Side-chain swaps in an antibody Fv against a HEAT repeat protein

The target is a HEAT repeat domain-containing protein from Streptomyces.

Target sequence: MPELTQPTEELISSTYAEDAPRIPDPVRHFIEKITFATPEEILPALRGAVAEDWTAIPVWARNLAFRLACLQRPDDPELLREAAADLLSFGPDRDHFAEDLKARAARLDG

Starting Fv, numbered sequentially along each chain: VH: QVQLVQSGAEVKKPGSSVKVSCKASGGTLPSNVAHWVRQAPGQGLEWIGRINIKRGSTNYNQKFKGRATITADKSTSTAYMELSSLRSEDTAVYYCARFVYLYLDSRDYWGQGTLVTVSS VL: QIQLTQSPSSLSASVGDRVTITCSASSSEGSVYWYQQKPGKAPKAWIYYYSNLYSGVPSRFSGSGSGTDYTLTISSLQPEDFATYYCQQFYQPYVTFGGGTKVEIK

The two are predicted to dock like this:
């Protein structure tokens, strides 16, 4: 099983230098690992990092993680609701996507 | 019940430093991040900075960078905020806080506040 | 560097009035929280993710948002609602508060 814990921690501990004109190594490494990861690898790493310090994970990384997990488990209503809750943290303009996920979860319950 | 307990009030002269402590008591808090916020008399809330107690990493409001130093002792779950080169406008109540992300059963925790008075 | 512009800075109202407080954020990357603070007390969490009431908050309170503009509304002001209200935004890793709105008895 690909281990996402270390790539996630490397991303979280990235320094100011990650604003350099090329993609910083921790960002590239995270993307390379998560692209081929399963929800069983993605979700424990994401939930663990969020529980420690939810503000340390970049918004794009949380969004990517949830999107990849939901693509692989499109019929998991609890996952869809969790992804929707995270989208609501971005402010009202993205709430349409969160409501779509919640509507899909409700149809699956039903 | 879990509480954030802060050190007592302090009176300081201009140019000196103050160090305020904040300890979690009565249980385990869901967040490892301590925030510091101040409020001058009759004024609004002002964020100073934060520390991840487990990792030691810090972030500061630019206004306080160079004067504020936030540290922690993870063995005692205690955060500290030191403010140097004090001026009279630093007179305020200083709060520590733990903000919790919602889907982890969110609840904010605030300390009782520490009054720091800077006067000649 | 994010900014929250809160208005009005104060208002006077009577019991039973509808009260609206606004908060304008410079960033759309985080939602807004609302806090109630009474004199001599630490702020209390009141509304999260711009529209959700914390447990114990009366239903006469509501929140809304569009773009970067957020509002807190009290549908029928009660004596215990006279306080100062602050908006707050998390913009990783930073936190910013609005200037506050003091709601006073008329």
């Amino acid at each position: 099983m690909p281990e996402l814990t270390q790539p996630t921690e490397e991303l979280i501990s990235s320094t100011y230098a990650e604003d350099a004109p090329r993609i910083p190594d921790p960002v590239r490494h995270f993307i390379e690992k998560i692209t081929f990861a399963t929800p069983e690898e993605i979700l424990p790493a994401l939930r663990g990092a969020v529980a420690e310090d939810w503000t340390a994970i970049p918004v794009w990384a949380r969004n990517l993680a949830f999107r990849l997990a939901c693509l692989q488990r499109p019929d998991d209503p609890e996952l869809l609701r969790e992804a929707a809750a995270d989208l609501l943290s971005f402010g009202p303009d993205r709430d349409h996507f969160a409501e779509d996920l919640k509507a899909r979860a409700a149809r699956l319950d039903g | 019940q879990v509480q954030l307990v802060q050190s007592g009030a302090e009176v300081k002269k201009p140019g000196s430093s103050v160090k305020v402590s904040c300890k979690a008591s009565g249980g385990t808090l869901p967040s490892n991040v301590a925030h510091w916020v101040r409020q001058a008399p009759g004024q609004g809330l002002e964020w100073i900075g934060r520390i991840n107690i487990k990792r030691g990493s810090t972030n500061y409001n630019q206004k306080f960078k160079g004067r504020a130093t936030i540290t922690a002792d993870k063995s005692t779950s205690t955060a500290y905020m030191e403010l140097s080169s004090l001026r009279s406008e630093d007179t305020a109540v200083y709060y520590c806080a733990r903000f919790v992300y919602l889907y982890l059963d969110s609840r904010d925790y605030w300390g009782q506040g520490t009054l720091v008075t800077v006067s000649s | 560097q994010i900014q929250l512009t809160q208005s009005p800075s104060s208002l006077s109202a009577s019991v039973g009035d509808r009260v609206t407080i606004t908060c304008s954020a410079s960033s759309s990357e985080g939602s807004v929280y609302w806090y109630q603070q009474k004199p001599g007390k630490a702020p209390k969490a009141w509304i999260y993710y711009y529209s959700n009431l914390y447990s114990g908050v009366p239903s006469r309170f509501s929140g809304s948002g569009s773009g970067t503009d957020y509002t807190l509304t009290i549908s029928s002001l009660q004596p215990e609602d006279f306080a100062t209200y602050y908006c707050q935004q998390f913009y990783q890793p930073y936190v910013t508060f609005g200037g506050g709105t003091k709601v006073e008895i008329k």

Every complex described here is a computed model, and every effect on binding is predicted from those models rather than measured.

Q: Heavy-chain Val33 rests against target Asp53, and light-chain Pro93 grazes target Thr55. What do heavy-chain V33T and light-chain P93L do?

A: The prediction is essentially unchanged, so the starting design remains the running best. The leucine contacts target Ala56 and forms a backbone hydrogen bond with Thr55, while the threonine only brushes target Glu52 and Asp53. Gains and losses here and elsewhere may cancel.

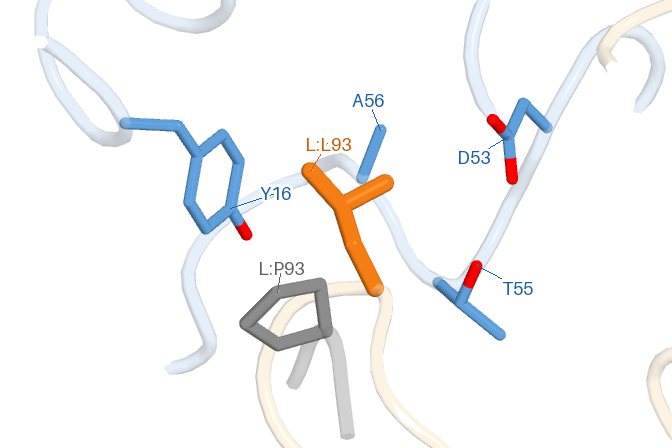
Light-chain P93L near target Tyr16, Asp53, Thr55 and Ala56, with the old side chain gray, the new one orange and the target blue. The close-ups each come from a single predicted structure, whose polar contacts are dashed; some don't hold up in repeat predictions, and the text doesn't count them.

Q: Light-chain Ser28 lightly touches target Phe90 and Arg94, while light-chain Ser31 sits against target Ser89, their backbones hydrogen-bonded. What follows from S28A and S31D?

A: This variant is predicted to bind worse, and its placement is too uncertain to read contacts from. One possibility is that a charged aspartate fits poorly where a small, neutral serine lies so close to the target.

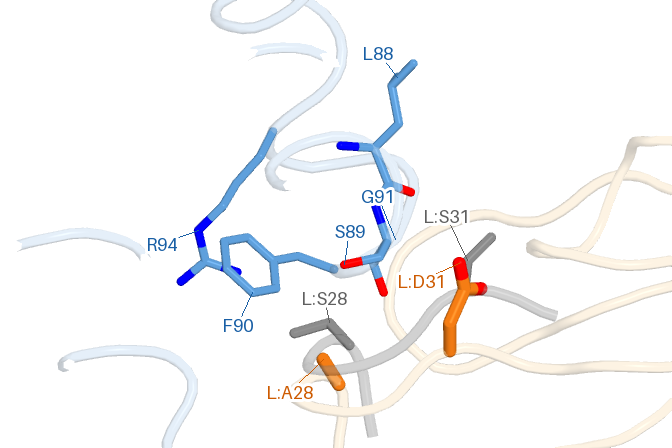
Light-chain S31D and S28A with target Ser89, Phe90 and Arg94.

Q: Heavy-chain Arg50 forms a salt bridge with target Asp53 and a hydrogen bond with Thr55. Light-chain Tyr49 lies against target Leu88 and Ser89. How do heavy-chain R50D and light-chain Y49R fare?

A: They come out behind in the prediction, with no reliable bound arrangement. Turning a salt bridge into two facing negative charges is a likely cause, though the light-chain swap may contribute.

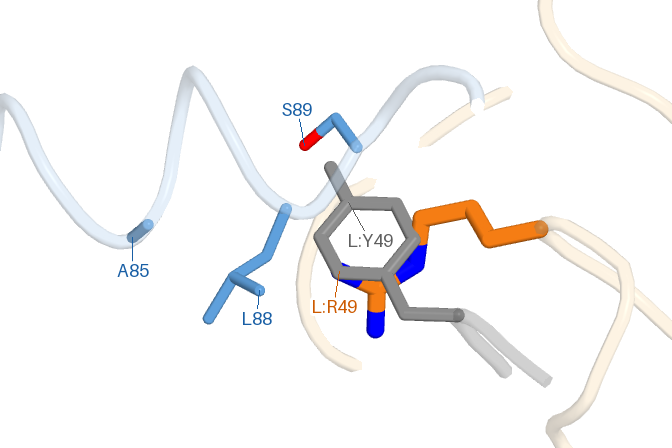
Light-chain Y49R beside target Ala85, Leu88 and Ser89.

Q: Light-chain Tyr50 contacts target Pro92 and hydrogen-bonds to Asp95. What if light-chain Y50A accompanies heavy-chain V33T, at the valine touching target Asp53?

A: The pair is expected to hurt, and the model cannot place the Fv with confidence. Since V33T is tolerated in the first variant, suspicion falls on the alanine, which has neither tyrosine's ring nor its hydroxyl.

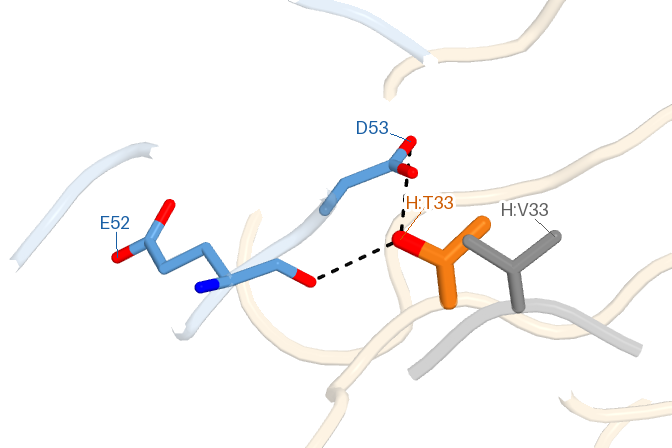
Heavy-chain V33T next to target Glu52 and Asp53.

Q: Light-chain Tyr49 meets target Leu88 and Ser89. Light-chain Gln92 touches target Thr55 and Ala56, hydrogen-bonding to the latter's backbone. What happens with Y49F and Q92G?

A: The result is a predicted gain, and this variant becomes the running best. The phenylalanine keeps contact with target Ser89, and the glycine's backbone hydrogen-bonds to target Thr55. Light-chain Glu29 also reaches target Val59, although heavy-chain Leu104 leaves target Ala51. Glycine may let its loop settle closer, and phenylalanine has no hydroxyl to strip of water, but their contributions cannot be separated.

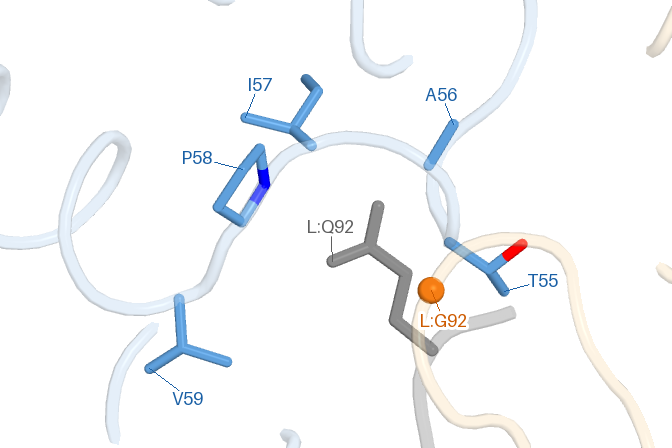
Light-chain Q92G along the target stretch from Thr55 to Val59.

Q: Light-chain Ser28 now hydrogen-bonds to target Asp93, and light-chain Phe90 presses against target Trp54 and Thr55. What is the effect of S28D with F90L?

A: These swaps are expected to reduce affinity. The aspartate loses the hydrogen bond and merely grazes the target's own Phe90, while the leucine hardly reaches target Trp54 and Thr55. Repulsion between acids and the loss of a broad aromatic face could both matter.

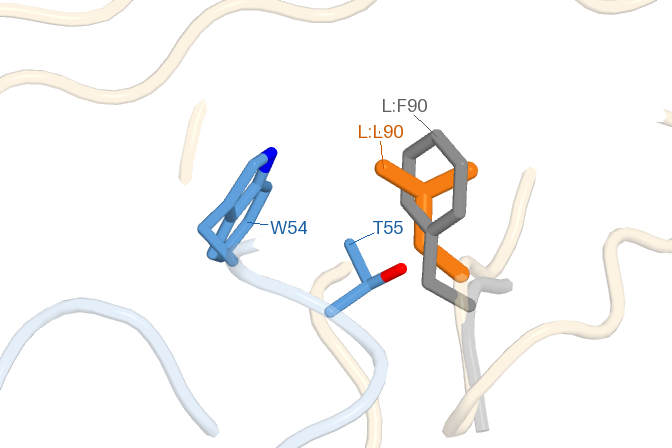
Light-chain F90L facing target Trp54 and Thr55.

Q: Heavy-chain Lys54 lies along target Glu52, and light-chain Phe49 touches target Ser89. What comes of heavy-chain K54H with the light-chain reversal F49Y?

A: It is a predicted loss. Histidine, shorter than lysine and mostly uncharged, keeps little contact with target Glu52 and probably suits that acid less. The restored tyrosine touches target Leu88 again as well as Ser89, so an added contact does not guarantee a better prediction.

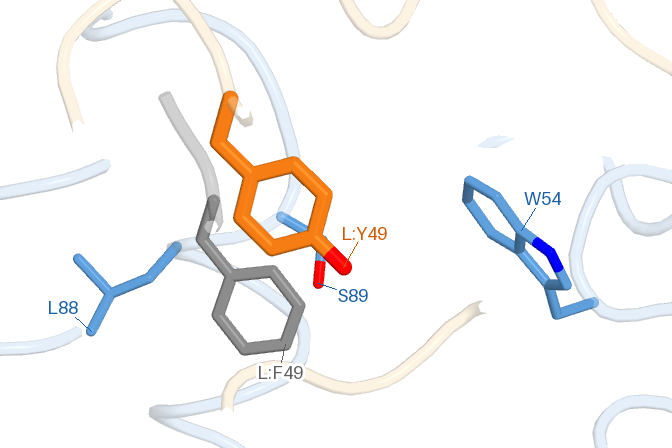
Light-chain F49Y with target Trp54, Leu88 and Ser89.

Q: Light-chain Glu29 contacts target Val59 and forms a salt bridge with Arg94, while the backbone of light-chain Gly92 bonds to target Thr55. How does a variant with E29F and G92Q compare?

A: It falls behind the running best in the prediction. The phenylalanine gives up the salt bridge and only skims target Val59. The glutamine rests on target Thr55 and Ala56 without glycine's backbone bond. Added bulk seems a poor substitute for these polar links.

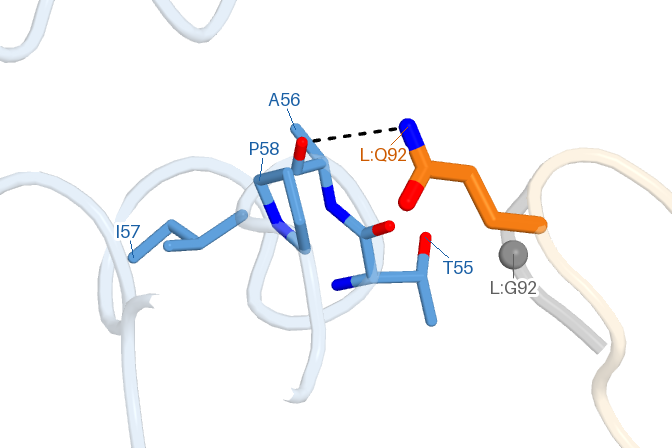
Light-chain G92Q near target Thr55 and Ala56, with the earlier binder overlaid on the new pose.

Q: Light-chain Ser28 bonds to target Asp93. Light-chain Tyr50 covers target Gly91 and Pro92 and bonds to Asp95. What do S28T and Y50F change?

A: Together they are predicted to bind worse. The phenylalanine still covers target Gly91 and Pro92 but has no hydroxyl for Asp95. The threonine loses target Asp93 and just brushes Phe90. Both swaps remove a hydrogen bond to a target acid, which plausibly explains the result.

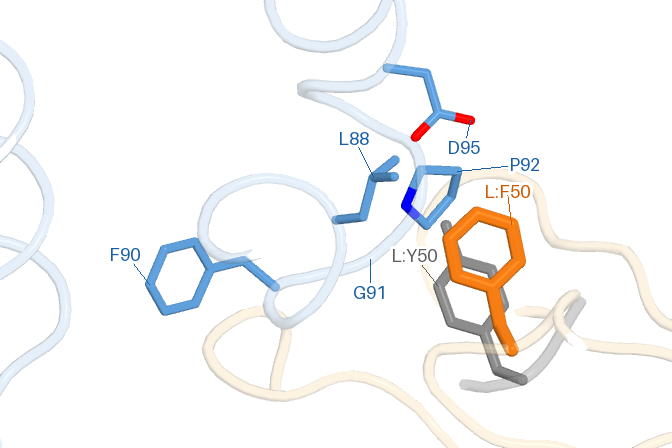
Light-chain Y50F beside target Gly91, Pro92 and Asp95.

Q: Light-chain Gly30 shares a backbone hydrogen bond with target Gly91, and light-chain Phe90 contacts target Trp54 and Thr55. What about G30D with F90T?

A: This combination is expected to hurt. The aspartate trades the backbone bond for glancing contacts, and the threonine keeps target Thr55 but loses Trp54. A new backbone bond from light-chain Gly67 to target Asp93 apparently cannot compensate. Glycine's flexibility, phenylalanine's ring or both may be needed for a close fit.

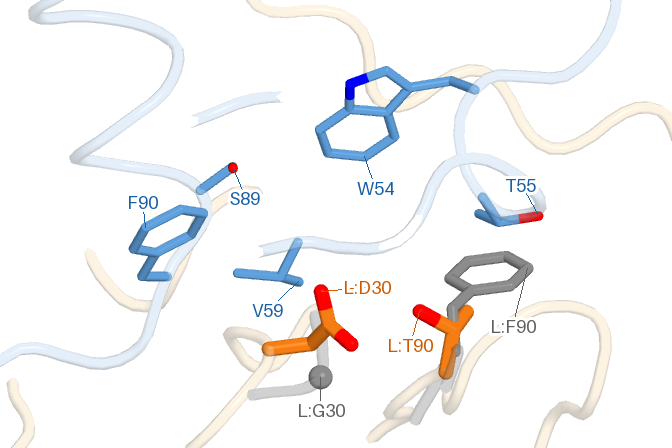
Light-chain G30D and F90T among target Trp54, Thr55, Val59, Ser89 and Phe90.

Q: Heavy-chain Val33 touches target Asp53, and light-chain Phe49 touches target Ser89. What if both become glutamine, through V33Q and F49Q?

A: A predicted loss follows. Heavy-chain Gln33 keeps target Asp53 and bonds to the backbone of Glu52, while light-chain Gln49 contacts target Leu88 and Ser89. Elsewhere, however, contacts with target Val50, Val59 and Gly91 drop away, suggesting that the local additions disturb the wider fit.

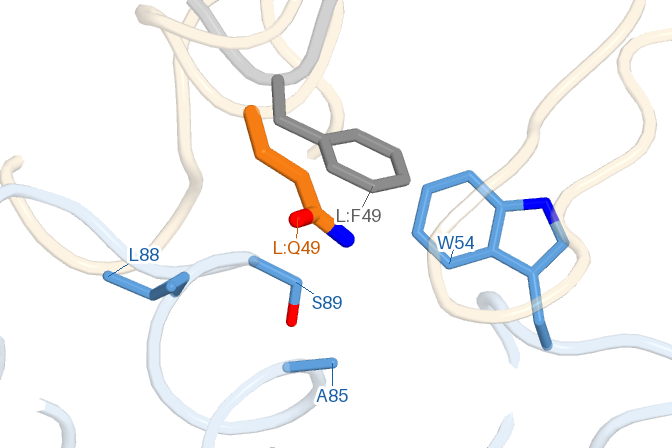
Light-chain F49Q near target Trp54, Ala85, Leu88 and Ser89.

Q: Heavy-chain Pro30 grazes target Ala51, and heavy-chain Asn52 hydrogen-bonds to target Glu52. Where do P30A and N52I leave the design?

A: It comes out about level in the prediction, and neither swap is kept. The alanine has no consistent contact, and the isoleucine leans on target Glu52 without a hydrogen bond. A new salt bridge between heavy-chain Lys65 and target Glu18 may offset the missing bond.

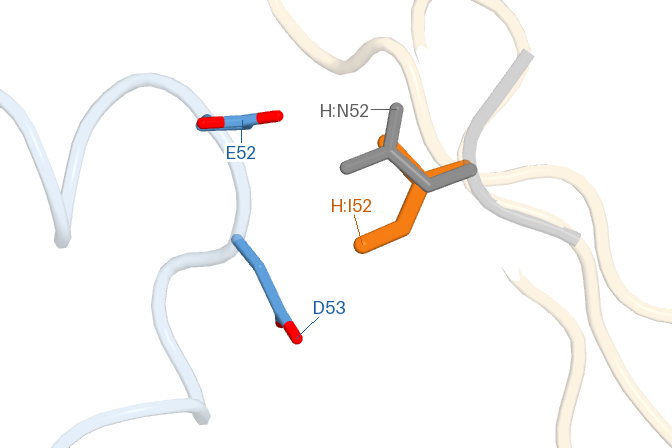
Heavy-chain N52I by target Glu52 and Asp53, with the earlier binder overlaid on the new pose.

Q: Heavy-chain Tyr103 rests on target Glu82, and light-chain Ser28 bonds to target Asp93. How do heavy-chain Y103R and light-chain S28E perform?

A: They are expected to reduce affinity. The arginine finds no lasting partner, even with target Glu82 available, and the new glutamate puts negative charge close to target Asp93. Lost packing and repulsion are both plausible costs.

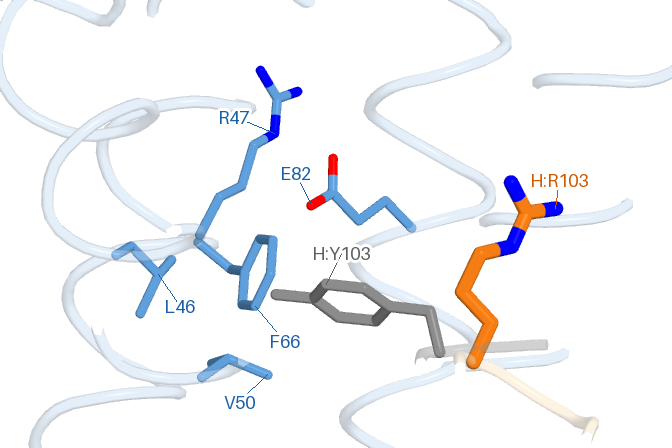
Heavy-chain Y103R with target Arg47, Val50, Phe66 and Glu82.

Q: Heavy-chain Asn52 bonds to target Glu52, and light-chain Phe49 sits on target Ser89. What results from heavy-chain N52K and light-chain F49D?

A: The variant is predicted to bind worse. The lysine lies against target Glu52 and Asp53 without forming a salt bridge, and the aspartate meets target Leu88 and Ser89. Both charges may pay for leaving water without gaining a bond in return.

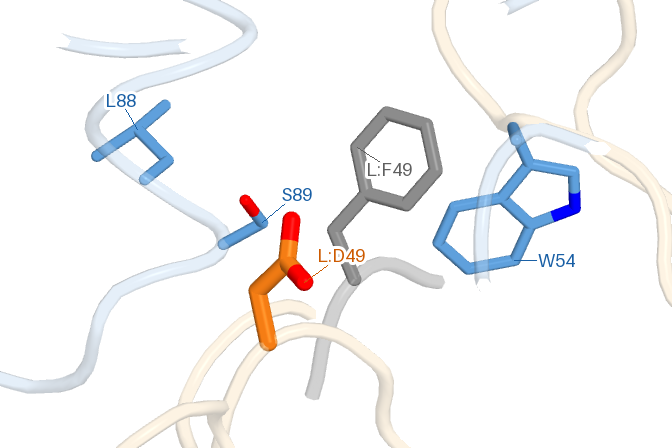
Light-chain F49D next to target Trp54, Leu88 and Ser89.

Q: Heavy-chain Asn32 pairs backbone to backbone with target Glu52. Light-chain Tyr50 lies over target Gly91 and Pro92 and bonds to Asp95. What do heavy-chain N32S and light-chain Y50R bring?

A: They are expected to enhance affinity, and both join the running best. The arginine keeps the packing on target Gly91 and Pro92, forms a salt bridge with Asp95, and hydrogen-bonds to the backbones of Leu88 and Phe90. The serine preserves the existing backbone bond, while light-chain Glu29 slips off target Val59. Arginine, with its positive charge and several hydrogen-bond donors, looks the likelier contributor, though it is not tested alone.

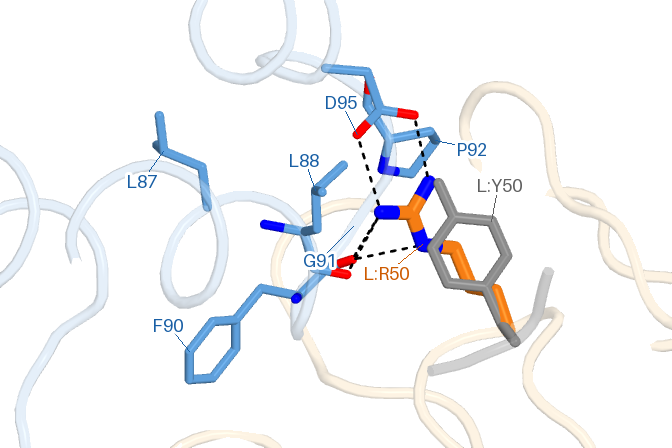
Light-chain Y50R with target Leu88, Phe90, Gly91, Pro92 and Asp95.

Q: Heavy-chain Pro30 brushes target Ala51 and Glu52, while light-chain Ser51 has no regular contact with the target. What happens with heavy-chain P30R and light-chain S51K?

A: This variant comes out ahead in the prediction and becomes the running best. The contacts do not explain why: the arginine still only brushes the same residues, and the lysine has no stable partner. Extra positive charge may complement this acidic surface from a distance.

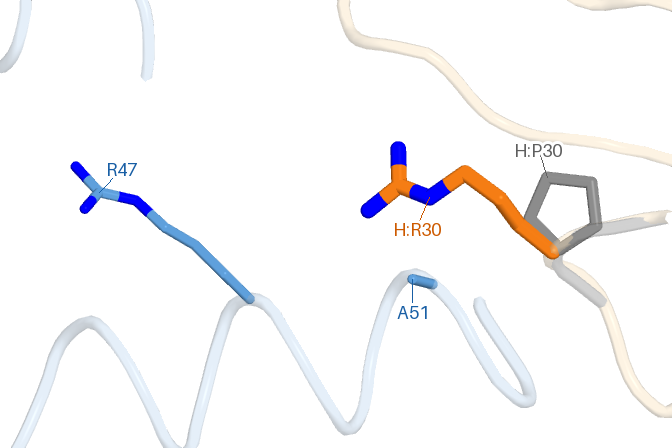
Heavy-chain P30R near target Arg47 and Ala51.

Q: Heavy-chain Lys54 now forms a salt bridge with target Glu52. Light-chain Arg50 pairs with target Asp95 and bonds to the backbones of Leu88, Phe90 and Gly91. How do heavy-chain K54R and light-chain R50T fare?

A: The outcome is a predicted loss. Heavy-chain Arg54 bridges to both target Glu9 and Glu52, and neighbouring heavy-chain contacts rearrange, but the threonine has no consistent hold on the target. It is probably too short to replace the light-chain arginine's network.

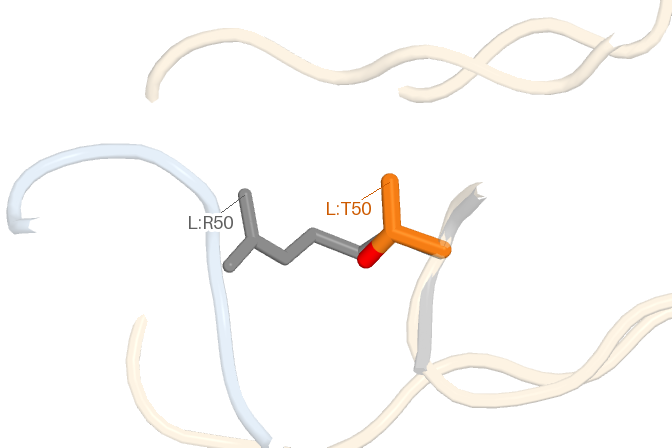
Light-chain R50T, with the earlier binder overlaid on the new pose and no target residue near enough to draw.

The overall best design carries heavy-chain P30R and N32S with light-chain Y49F, Y50R, S51K and Q92G. It is predicted to bind far better than the start, and its interface is modelled with confidence.

Final sequence: VH: QVQLVQSGAEVKKPGSSVKVSCKASGGTLRSSVAHWVRQAPGQGLEWIGRINIKRGSTNYNQKFKGRATITADKSTSTAYMELSSLRSEDTAVYYCARFVYLYLDSRDYWGQGTLVTVSS VL: QIQLTQSPSSLSASVGDRVTITCSASSSEGSVYWYQQKPGKAPKAWIYFRKNLYSGVPSRFSGSGSGTDYTLTISSLQPEDFATYYCQQFYGPYVTFGGGTKVEIK

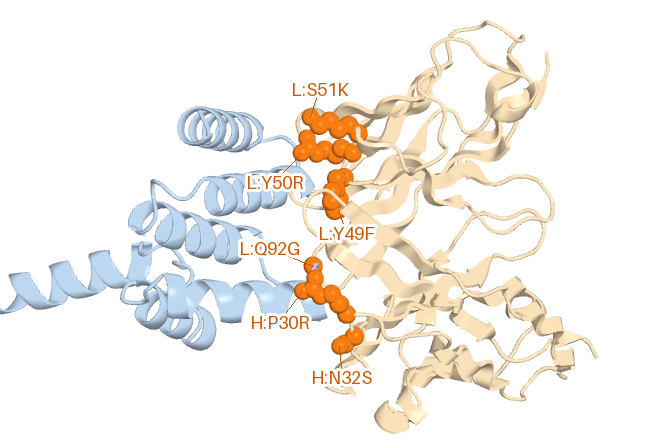
The final complex, with the target pale blue, the binder pale orange and side chains that differ from the start as orange spheres.

Because the swaps come in pairs, lessons about single positions are inferences. The predictions favor positive charges and hydrogen-bond donors facing two acidic patches. Target Glu52 and Asp53 are met by heavy-chain Arg50, Asn52, Lys54 and Arg55, supported by Val33 and the backbone of Ser32. The target stretch from Leu88 to Asp95 is best served by a long donor at light-chain position 50, preferably arginine, alongside the small light-chain residues Ser28, Gly30 and Ser31.

Between these patches, the predictions favor aromatic rings around target Trp54, supplied by heavy-chain Tyr101 and light-chain Tyr33, Phe49 and Phe90. They also favor light-chain Gly92 beside target Thr55 and heavy-chain Tyr103 against target Glu82. They argue against polar replacements for light-chain Phe49, smaller side chains at light-chain positions 50 and 90, and new acids at the interface: every variant that introduces aspartate or glutamate is predicted to bind worse.